A binder for this site on the large ribosomal subunit protein uL22 of Rhodopseudomonas palustris has a mixed surface to deal with. The target's helices expose leucine, valine and phenylalanine side chains among lysines, glutamines and an arginine. Covering the hydrocarbon releases water, but any polar group covered along with it needs a new partner.

The target sequence is MSKPKRERSLPDNEAKAVARMLRVSPQKLNLVAQLIRGRKASAALADLQFSRKRIAVDVKKCLESAIANAENNHDLDVDDLVVSQAFVGKGIVMKRFAPRGRGRSGRIFKPFAQLTIIVRQVEAEASA

The starting design, a 63-residue minibinder with three helices, is PLFVELIDLIEEMPDHEVNEANQRFERTMREAEEAGGGPLSDEEMMRLFLRALLEVREEHAQQ

A model of the two together, with the target as the first chain:
């Protein structure tokens, strides 16, 4: 009997990385994710390294992790990877910093962002 | 490069202005794709988004 497959497992030609608790606006992070979605992973990575902004550093690290996972865990060719999905969720609100009783004193909402990048090896259009 | 300019503006501008620019950009991008009969290139898309960011920023600076 084969092992039960995990229903959330990715196909063998894909790999995922998740960056959690990012201290950037989820809205802004989602826009950056949109900018890389559908692009070759190598091209997106090259563009990200030109920015010194925190958002770009966070996205770059996550993309690097997804690429490394594809290469190391699935033996995929890095040059054939495309960012097939890039999406943002709200991370955990850490420790319910909301005040007891909704008091005053500028209680802090800490909306951490979570970035998920999925890369997929696209088959080259072989002439042979 | 356009990508770096976009990232810089997205991080620098207030969240509500970035959100407004995104709404404007998505409308403009959809209209351009329909008029052009196909998807925009990455560069064309980035230029539309950059213009939307700058327009919203200037409008709020006049208030």
């Amino acid at each position: 009997m084969s092992k039960p497959k995990r229903e959330r497992s990715l196909p063998d030609n894909e790999a995922k990385a998740v960056a959690r608790m990012l201290r950037v606006s989820p809205q802004k992070l989602n826009l950056v994710a949109q900018l890389i979605r559908g692009r070759k992973a190598s091209a997106a990575l090259a563009d990200l390294q030109f920015s010194r902004k925190r958002i770009a550093v966070d996205v770059k690290k996550c993309l690097e992790s997804a690429i490394a996972n594809a290469e190391n865990n699935h033996d995929l060719d890095v040059d054939d990877l495309v960012v097939s999905q890039a999406f943002v969720g709200k991370g955990i609100v850490m420790k319910r910093f909301a005040p007891r009783g909704r008091g005053r004193s500028g209680r802090i909402f800490k909306p951490f962002a979570q970035l998920t990048i999925i890369v997929r090896q696209v088959e080259a259009e072989a002439s042979a | 490069p356009l990508f770096v300019e976009l990232i810089d503006l997205i991080e620098e501008m207030p969240d509500h202005e970035v959100n407004e620019a995104n709404q404007r950009f998505e409308r403009t991008m959809r209209e351009a794709e329909e008029a052009g009969g196909g998807p925009l290139s990455d560069e064309e898309m980035m230029r539309l988004f950059l213009r939307a960011l700058l327009e919203v920023r200037e409008e709020h600076a006049q208030q």

All structures here are computed predictions, and the outcomes are calculated from their interfaces rather than measured. Each step modifies the template, meaning the best design so far, and is compared with it.

The first step is Val4Ser, and predicted binding is unchanged. In the binder's first helix, serine lies against target Phe50 and Ser51 just as valine does. The contact apparently has little need of a branched hydrocarbon, and the template keeps valine.

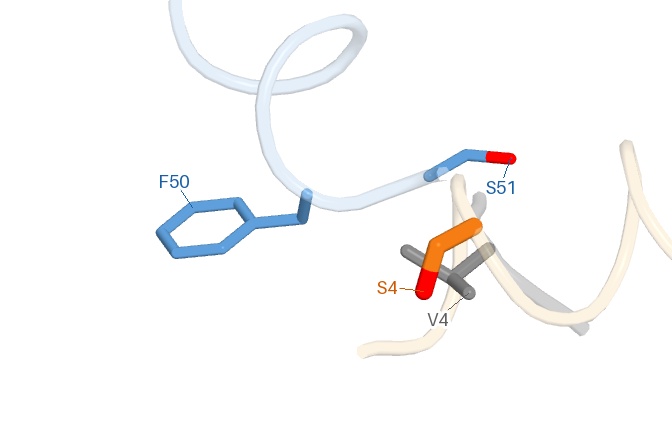
Val4Ser beside target Phe50 and Ser51, with the old side chain in gray, the new one in orange and target residues in blue. Dashes in these pictures mark polar contacts in a single prediction; only those that persist from model to model count as bonds in the text.

Next comes Glu11Pro/Glu26Asp, which leaves modelled binding essentially unaffected. Proline still touches target Lys53 and Ile55 but gives up the glutamate's hydrogen bonds to target Lys28 and the Arg54 backbone, and binder Ile10 loses its backbone bond to Lys28. In the second helix, Asp26 falls short of target Gln34. A new contact between binder Val18 and target Leu31 may offset these losses. Neither substitution is kept.

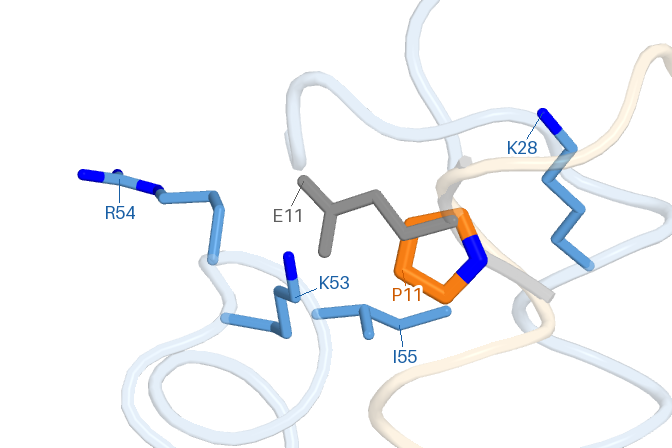
Glu11Pro with target Lys28, Lys53, Arg54 and Ile55.

When Ile10Asp/Met13Glu is introduced, predicted binding declines. In the template, Ile10 in the first helix and Met13 in the following loop both hydrogen-bond to target Lys28 through their backbones, and Ile10 also rests against it. The variant cannot be placed reliably, so its contacts are unknown. Acids near a lysine look attractive, but the cost of stripping their water may outweigh the benefit. The pair is dropped.

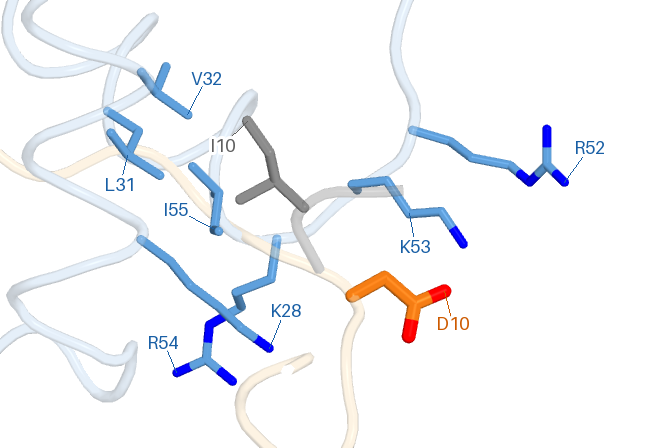
Ile10Asp laid onto the template's pose, among target Lys28, Leu31, Val32, Arg52, Lys53, Arg54 and Ile55.

For Asn22Arg, we'd expect stronger binding than the template's. Both side chains reach from the second helix to target Leu31, and arginine's longer aliphatic stem may suit that leucine better. Binder Ile10 now meets Leu31 too, although binder Glu11 loses its bond to the target Arg54 backbone and binder Glu12 its salt bridge to target Lys53. Arg22 is carried forward.

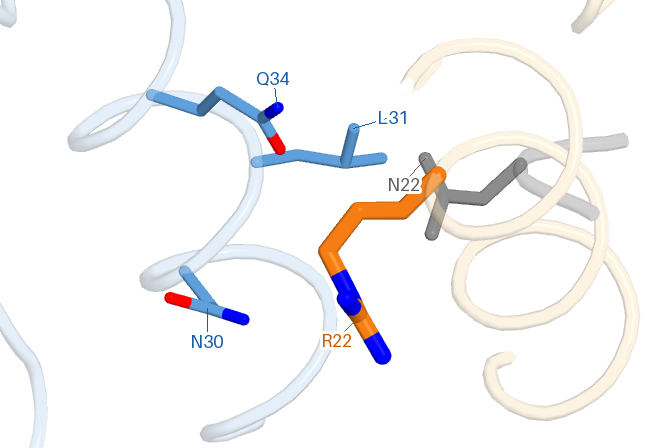
Asn22Arg with target Asn30, Leu31 and Gln34.

With Val4Ala, the binder is predicted to hold the target about as firmly. Valine sits against target Phe50, whereas alanine only grazes it. Since withdrawing that contact costs so little, it is probably peripheral. Valine stays.

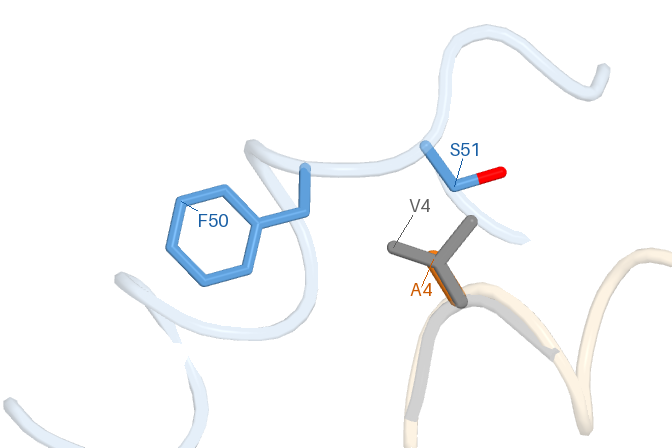
Val4Ala beside target Phe50 and Ser51.

The computed verdict on Phe25Trp/Leu53Ala is neutral. The larger ring in the second helix spreads over target Leu31, Gln34 and Leu35, while binder position 53, in the third helix, has no steady target contact before or after. Binder Asp15 gains target Gln27, but binder Phe49 loses Leu35, so the packing may simply be redistributed. The template is retained.

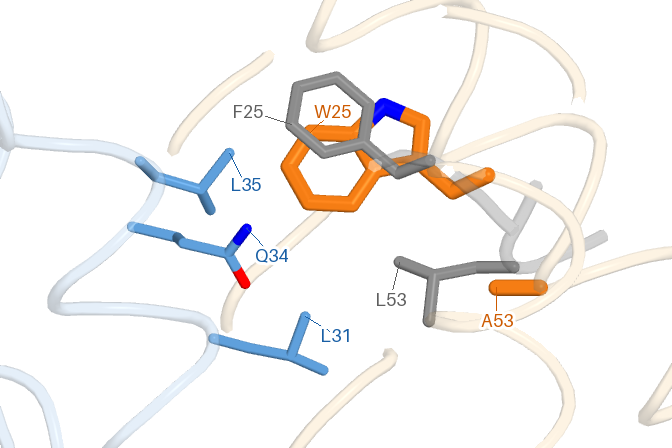
Phe25Trp/Leu53Ala with target Leu31, Gln34 and Leu35.

Leu6Tyr/Met13Gln greatly weakens predicted binding. The template's Leu6 lies against target Leu35, and its Met13 backbone bonds to target Lys28; the variant gives no trustworthy arrangement to compare. Tyrosine may be too bulky beside Leu35, or the loop may depend on methionine, and this step cannot separate the two. Both substitutions are discarded.

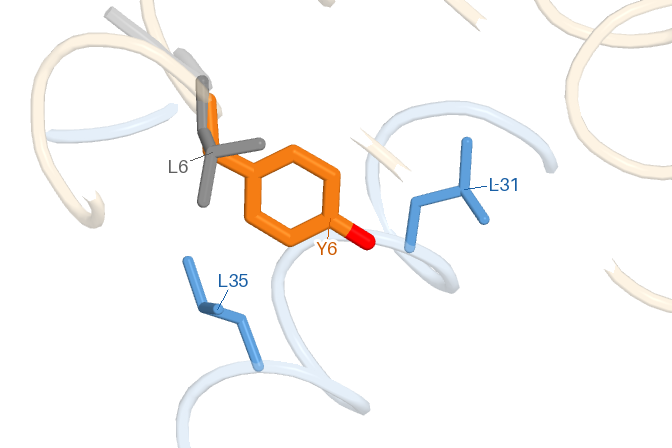
Leu6Tyr near target Leu31 and Leu35.

Here Val4Gln is examined, and modelled binding is largely unaffected. Where valine touches only target Phe50, glutamine also lies against target Ser51 and hydrogen-bonds to the target backbone at Asp47 and Ser51. Exposed hydrogen bonds often just replace bonds to water, which could explain why these bring no advantage. The template keeps valine.

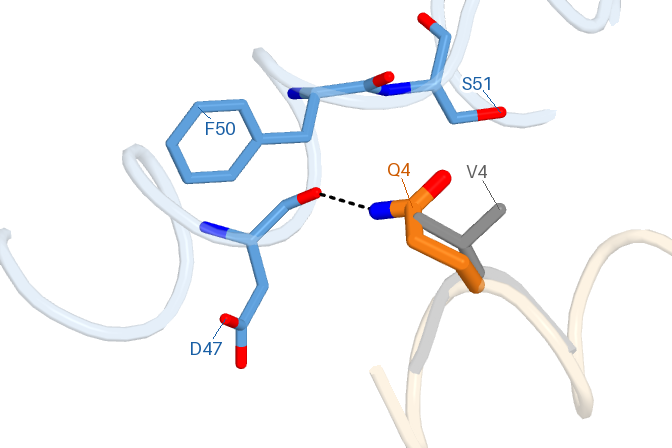
Val4Gln with target Asp47, Phe50 and Ser51.

When Val18Ile/Arg22Met goes into the second helix, predicted binding declines. Isoleucine keeps valine's contacts with target Lys28 and Leu31, and methionine touches target Asn30 and Gln34 in addition to Leu31. The broader contact does not explain the decline; losing arginine's charged tip or crowding position 18 might. Neither change is kept.

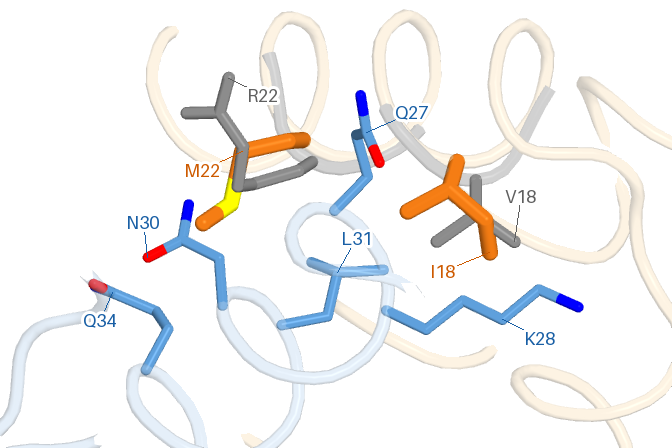
Val18Ile/Arg22Met with target Gln27, Lys28, Asn30, Leu31 and Gln34.

For Asn19Glu/Phe49Tyr, we'd expect binding stronger than the template's. Glu19, in the second helix, touches target Gln27 as asparagine does. In the third helix, Tyr49 keeps the ring's contacts with target Leu31 and Leu35 and adds packing and a hydrogen bond to target Gln34, while binder Ile7 picks up target Ile55. Either the new bond or extra negative charge near a basic surface could help. Both substitutions enter the template.

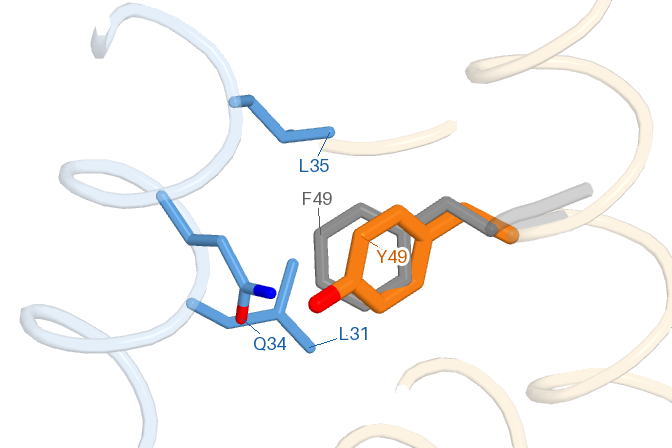
Phe49Tyr against target Leu31, Gln34 and Leu35.

With Leu6Ile/Glu11Asp, the binder is predicted to grip more firmly. Isoleucine preserves the contact with target Leu35. The shorter acid forms a salt bridge with target Lys53, giving up glutamate's hydrogen bonds to target Lys28 and Ile55. Binder Ile7 also loses target Ser51, and binder Ile10 and Arg22 lose target Leu31. The salt bridge may outweigh those losses, though neither substitution is tested alone. Both are carried forward.

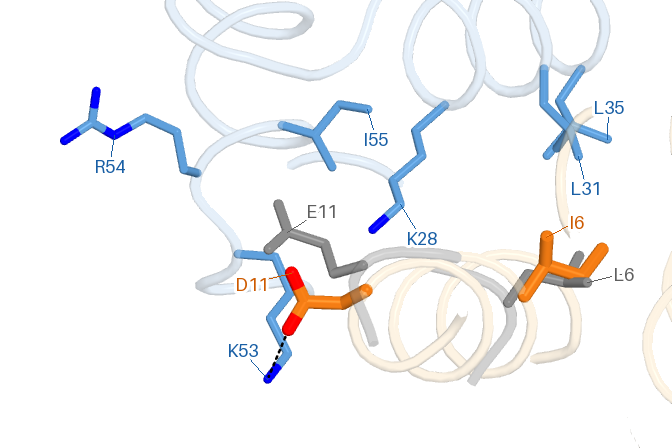
Leu6Ile/Glu11Asp with target Lys28, Leu31, Leu35, Lys53, Arg54 and Ile55.

Tyr49Ala is computed to stabilize binding. Alanine abandons tyrosine's contacts with target Leu31 and Gln34, including the hydrogen bond, and only brushes target Leu35. Binder Ile10 and Arg22 regain Leu31, and the binder's Asp11 backbone bonds to target Lys28. Against that, binder Phe3, Ile6 and Glu26 lose interactions with target Ile36, Leu35 and Gln34, respectively. Removing the ring may let the other helices settle better around Lys28 and Leu31. Ala49 joins the template.

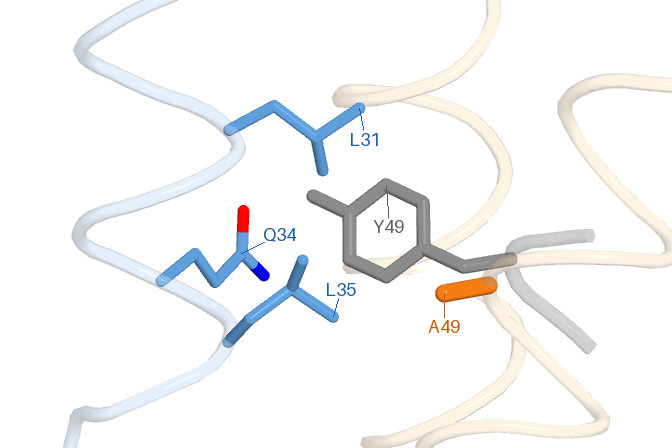
Tyr49Ala with target Leu31, Gln34 and Leu35.

Phe3Asp weakens predicted binding. Near the start of the first helix, phenylalanine nestles among target Leu35, Asp47 and Leu48, whereas aspartate makes no lasting contact. Packing shifts elsewhere too, with binder Ile7 moving from target Val32 to Ala56 and binder Phe25 leaving target Leu31. A small acid presumably cannot cover the leucines and may be repelled by Asp47. Phe3 stays.

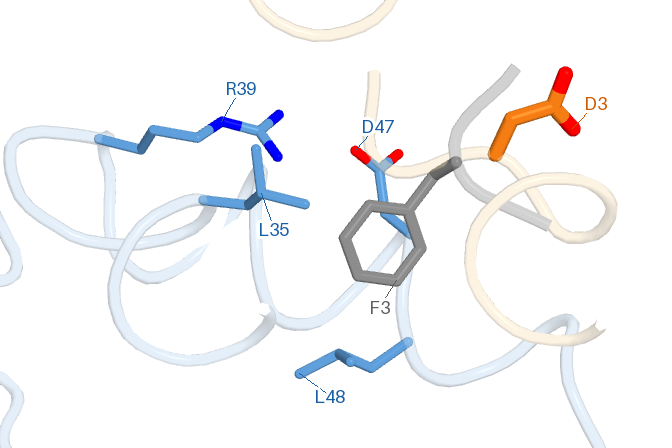
Phe3Asp with target Leu35, Arg39, Asp47 and Leu48.

The next step is Phe3Tyr/Glu26Tyr, and modelled binding is diminished by it. Tyr3 touches the same target residues as phenylalanine, Leu35, Asp47 and Leu48, and position 26 only skims target Gln34 with either side chain. Binder Arg22, however, loses the hydrogen bond it makes to Gln34 in the template. That loss or a poorly accommodated hydroxyl could be responsible, and the pair is set aside.

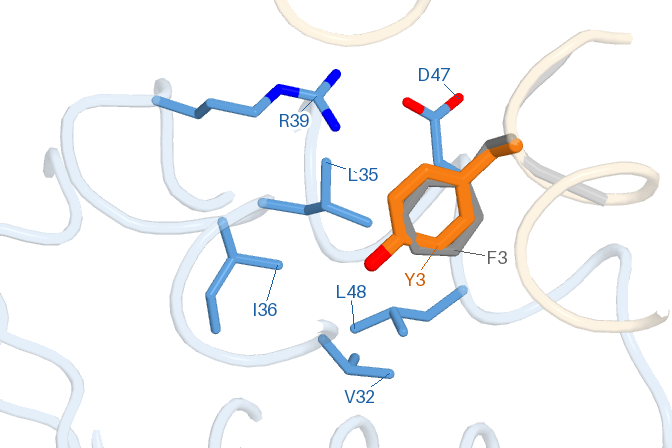
Phe3Tyr among target Val32, Leu35, Ile36, Arg39, Asp47 and Leu48.

When Glu19Ala/Glu26Thr is introduced, predicted binding holds steady. Alanine still touches target Gln27, threonine turns a glancing contact with target Gln34 into a hydrogen bond, and binder Phe3 reaches target Ile36. Unless opposing effects cancel, neither of these second-helix acids contributes much. The template is unchanged.

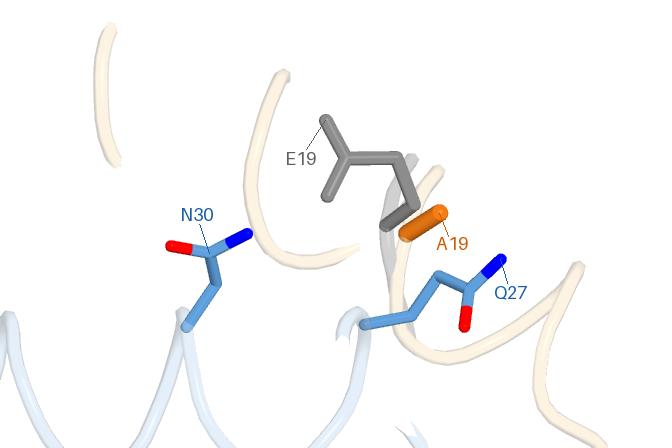
Glu19Ala beside target Gln27 and Asn30.

For Asp11Glu/Met46Gln, we'd expect binding on par with the template's. Glutamate keeps the backbone bond to target Lys28 but trades the salt bridge with target Lys53 for packing against target Ile55 and a bond to its backbone. In the third helix, methionine scarcely reaches target Arg39 and Asp47, while glutamine hydrogen-bonds to Asp47. These polar exchanges seem to balance, and neither is adopted.

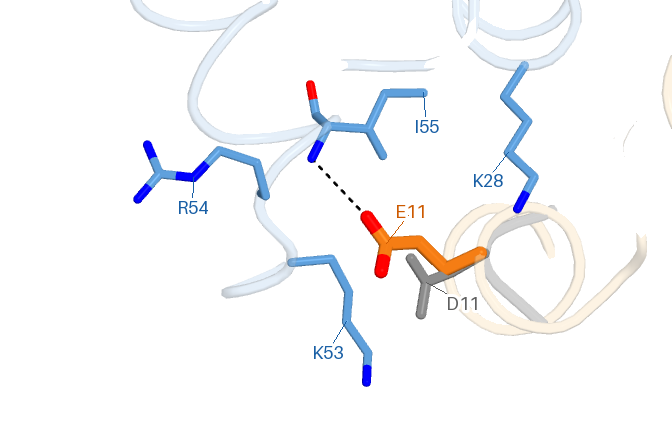
Asp11Glu with target Lys28, Lys53, Arg54 and Ile55.

With Phe3Trp/Val18His, the binder is predicted to hold the target far less firmly. Tryptophan adds target Val32 and Ile36 to phenylalanine's contacts, and histidine adds target Gln27 to valine's. Yet binder Ile10 and Met13 lose their backbone bonds to target Lys28, even as binder Asp11 gains a salt bridge to it, and binder Asp15 loses Gln27. One or both larger side chains may disturb the fit around that lysine. The pair is rejected.

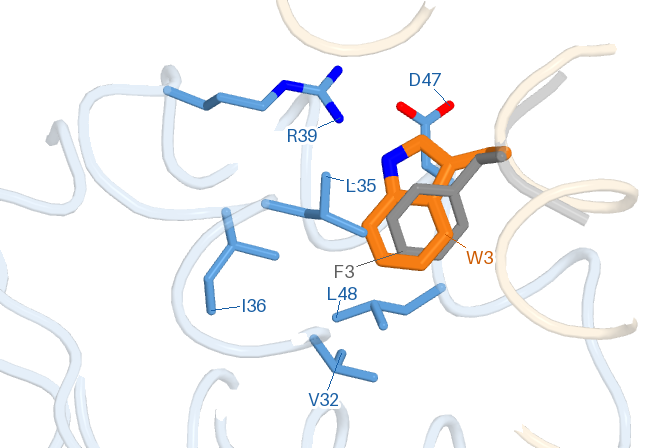
Phe3Trp among target Val32, Leu35, Ile36, Arg39, Asp47 and Leu48.

The computed verdict on Ile10Glu is strongly destabilizing. Isoleucine lies against target Lys28 and Leu31 while its backbone bonds to the lysine, and with glutamate no dependable binding geometry emerges. As in the earlier variant containing Asp10, a likely difficulty is a carboxylate in a place that suits hydrocarbon. Here the effect belongs to position 10 alone, and isoleucine stays.

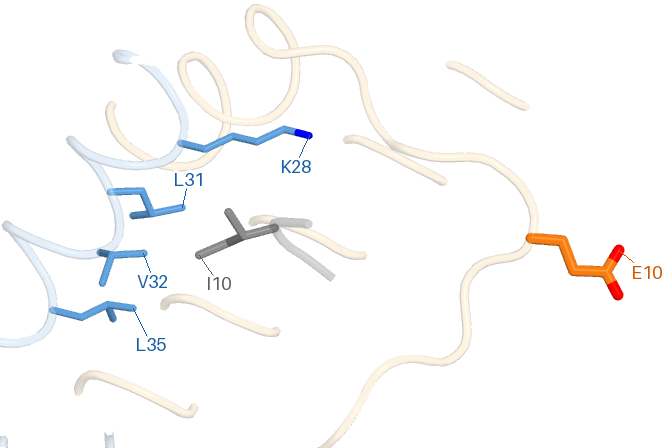
Ile10Glu laid onto the template's pose, with target Lys28, Leu31, Val32 and Leu35.

Arg22Val weakens predicted binding. Arginine runs along target Asn30 and Leu31 and hydrogen-bonds to target Gln34, but valine reaches only Leu31. Binder Ile10 and Val18 also lose Leu31, and binder Asp11 its backbone bond to target Lys28, despite new first-helix contacts with target Leu35, Ile36 and Ile55. A preference for length with a polar tip would fit the asparagine, methionine and valine variants alike. Arginine is retained.

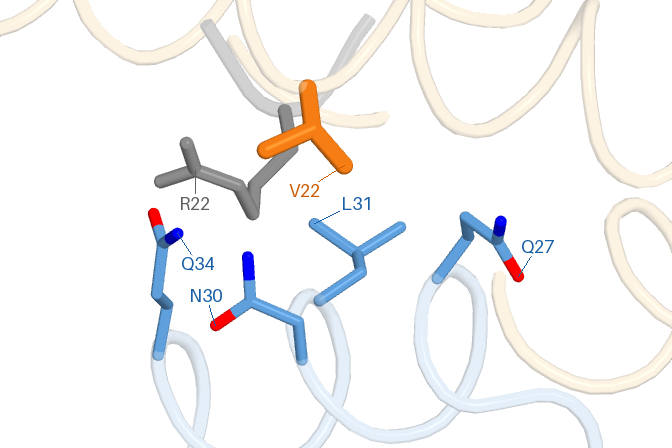
Arg22Val with target Gln27, Asn30, Leu31 and Gln34.

The best design overall is the template formed at the Tyr49Ala step. It differs from the start by Leu6Ile/Glu11Asp/Asn19Glu/Asn22Arg/Phe49Ala, its interface is confidently modelled, and its predicted binding ranks far above the starting design's.

Its sequence is PLFVEIIDLIDEMPDHEVEEARQRFERTMREAEEAGGGPLSDEEMMRLALRALLEVREEHAQQ

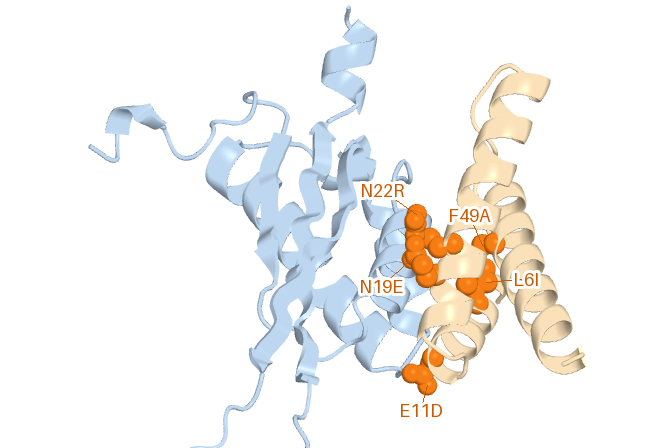
The whole final complex, with the target in pale blue, the binder in pale orange and side chains that differ from the start as orange spheres.

The predictions favor closely fitted hydrophobic side chains over the target's Leu31, Val32, Leu35 and Leu48. On the binder, that means phenylalanine at position 3 and isoleucine at position 10, supported by Ile7, Val18 and Phe25. They also favor a binder that surrounds target Lys28, with backbone hydrogen bonds from positions 10, 11 and 13 and a salt bridge from Asp15. Arginine is the preferred residue tried at binder position 22, where it covers target Leu31 and reaches Gln34. Binder Asp11 and Asp42 pair with target Lys53 and Arg39, although position 11 accepts alternatives. At binder position 49, alanine is favored over tyrosine, while position 4 tolerates every replacement tried.

The predictions argue against acids at binder positions 3 and 10 and a short side chain at 22. Larger residues at binder positions 3, 6 and 18, and polar replacements for Met13, also deserve caution, though that evidence comes only from paired substitutions. Extra contacts alone are a poor guide to predicted binding here, especially when they come at the expense of the fit around target Lys28 and Leu31.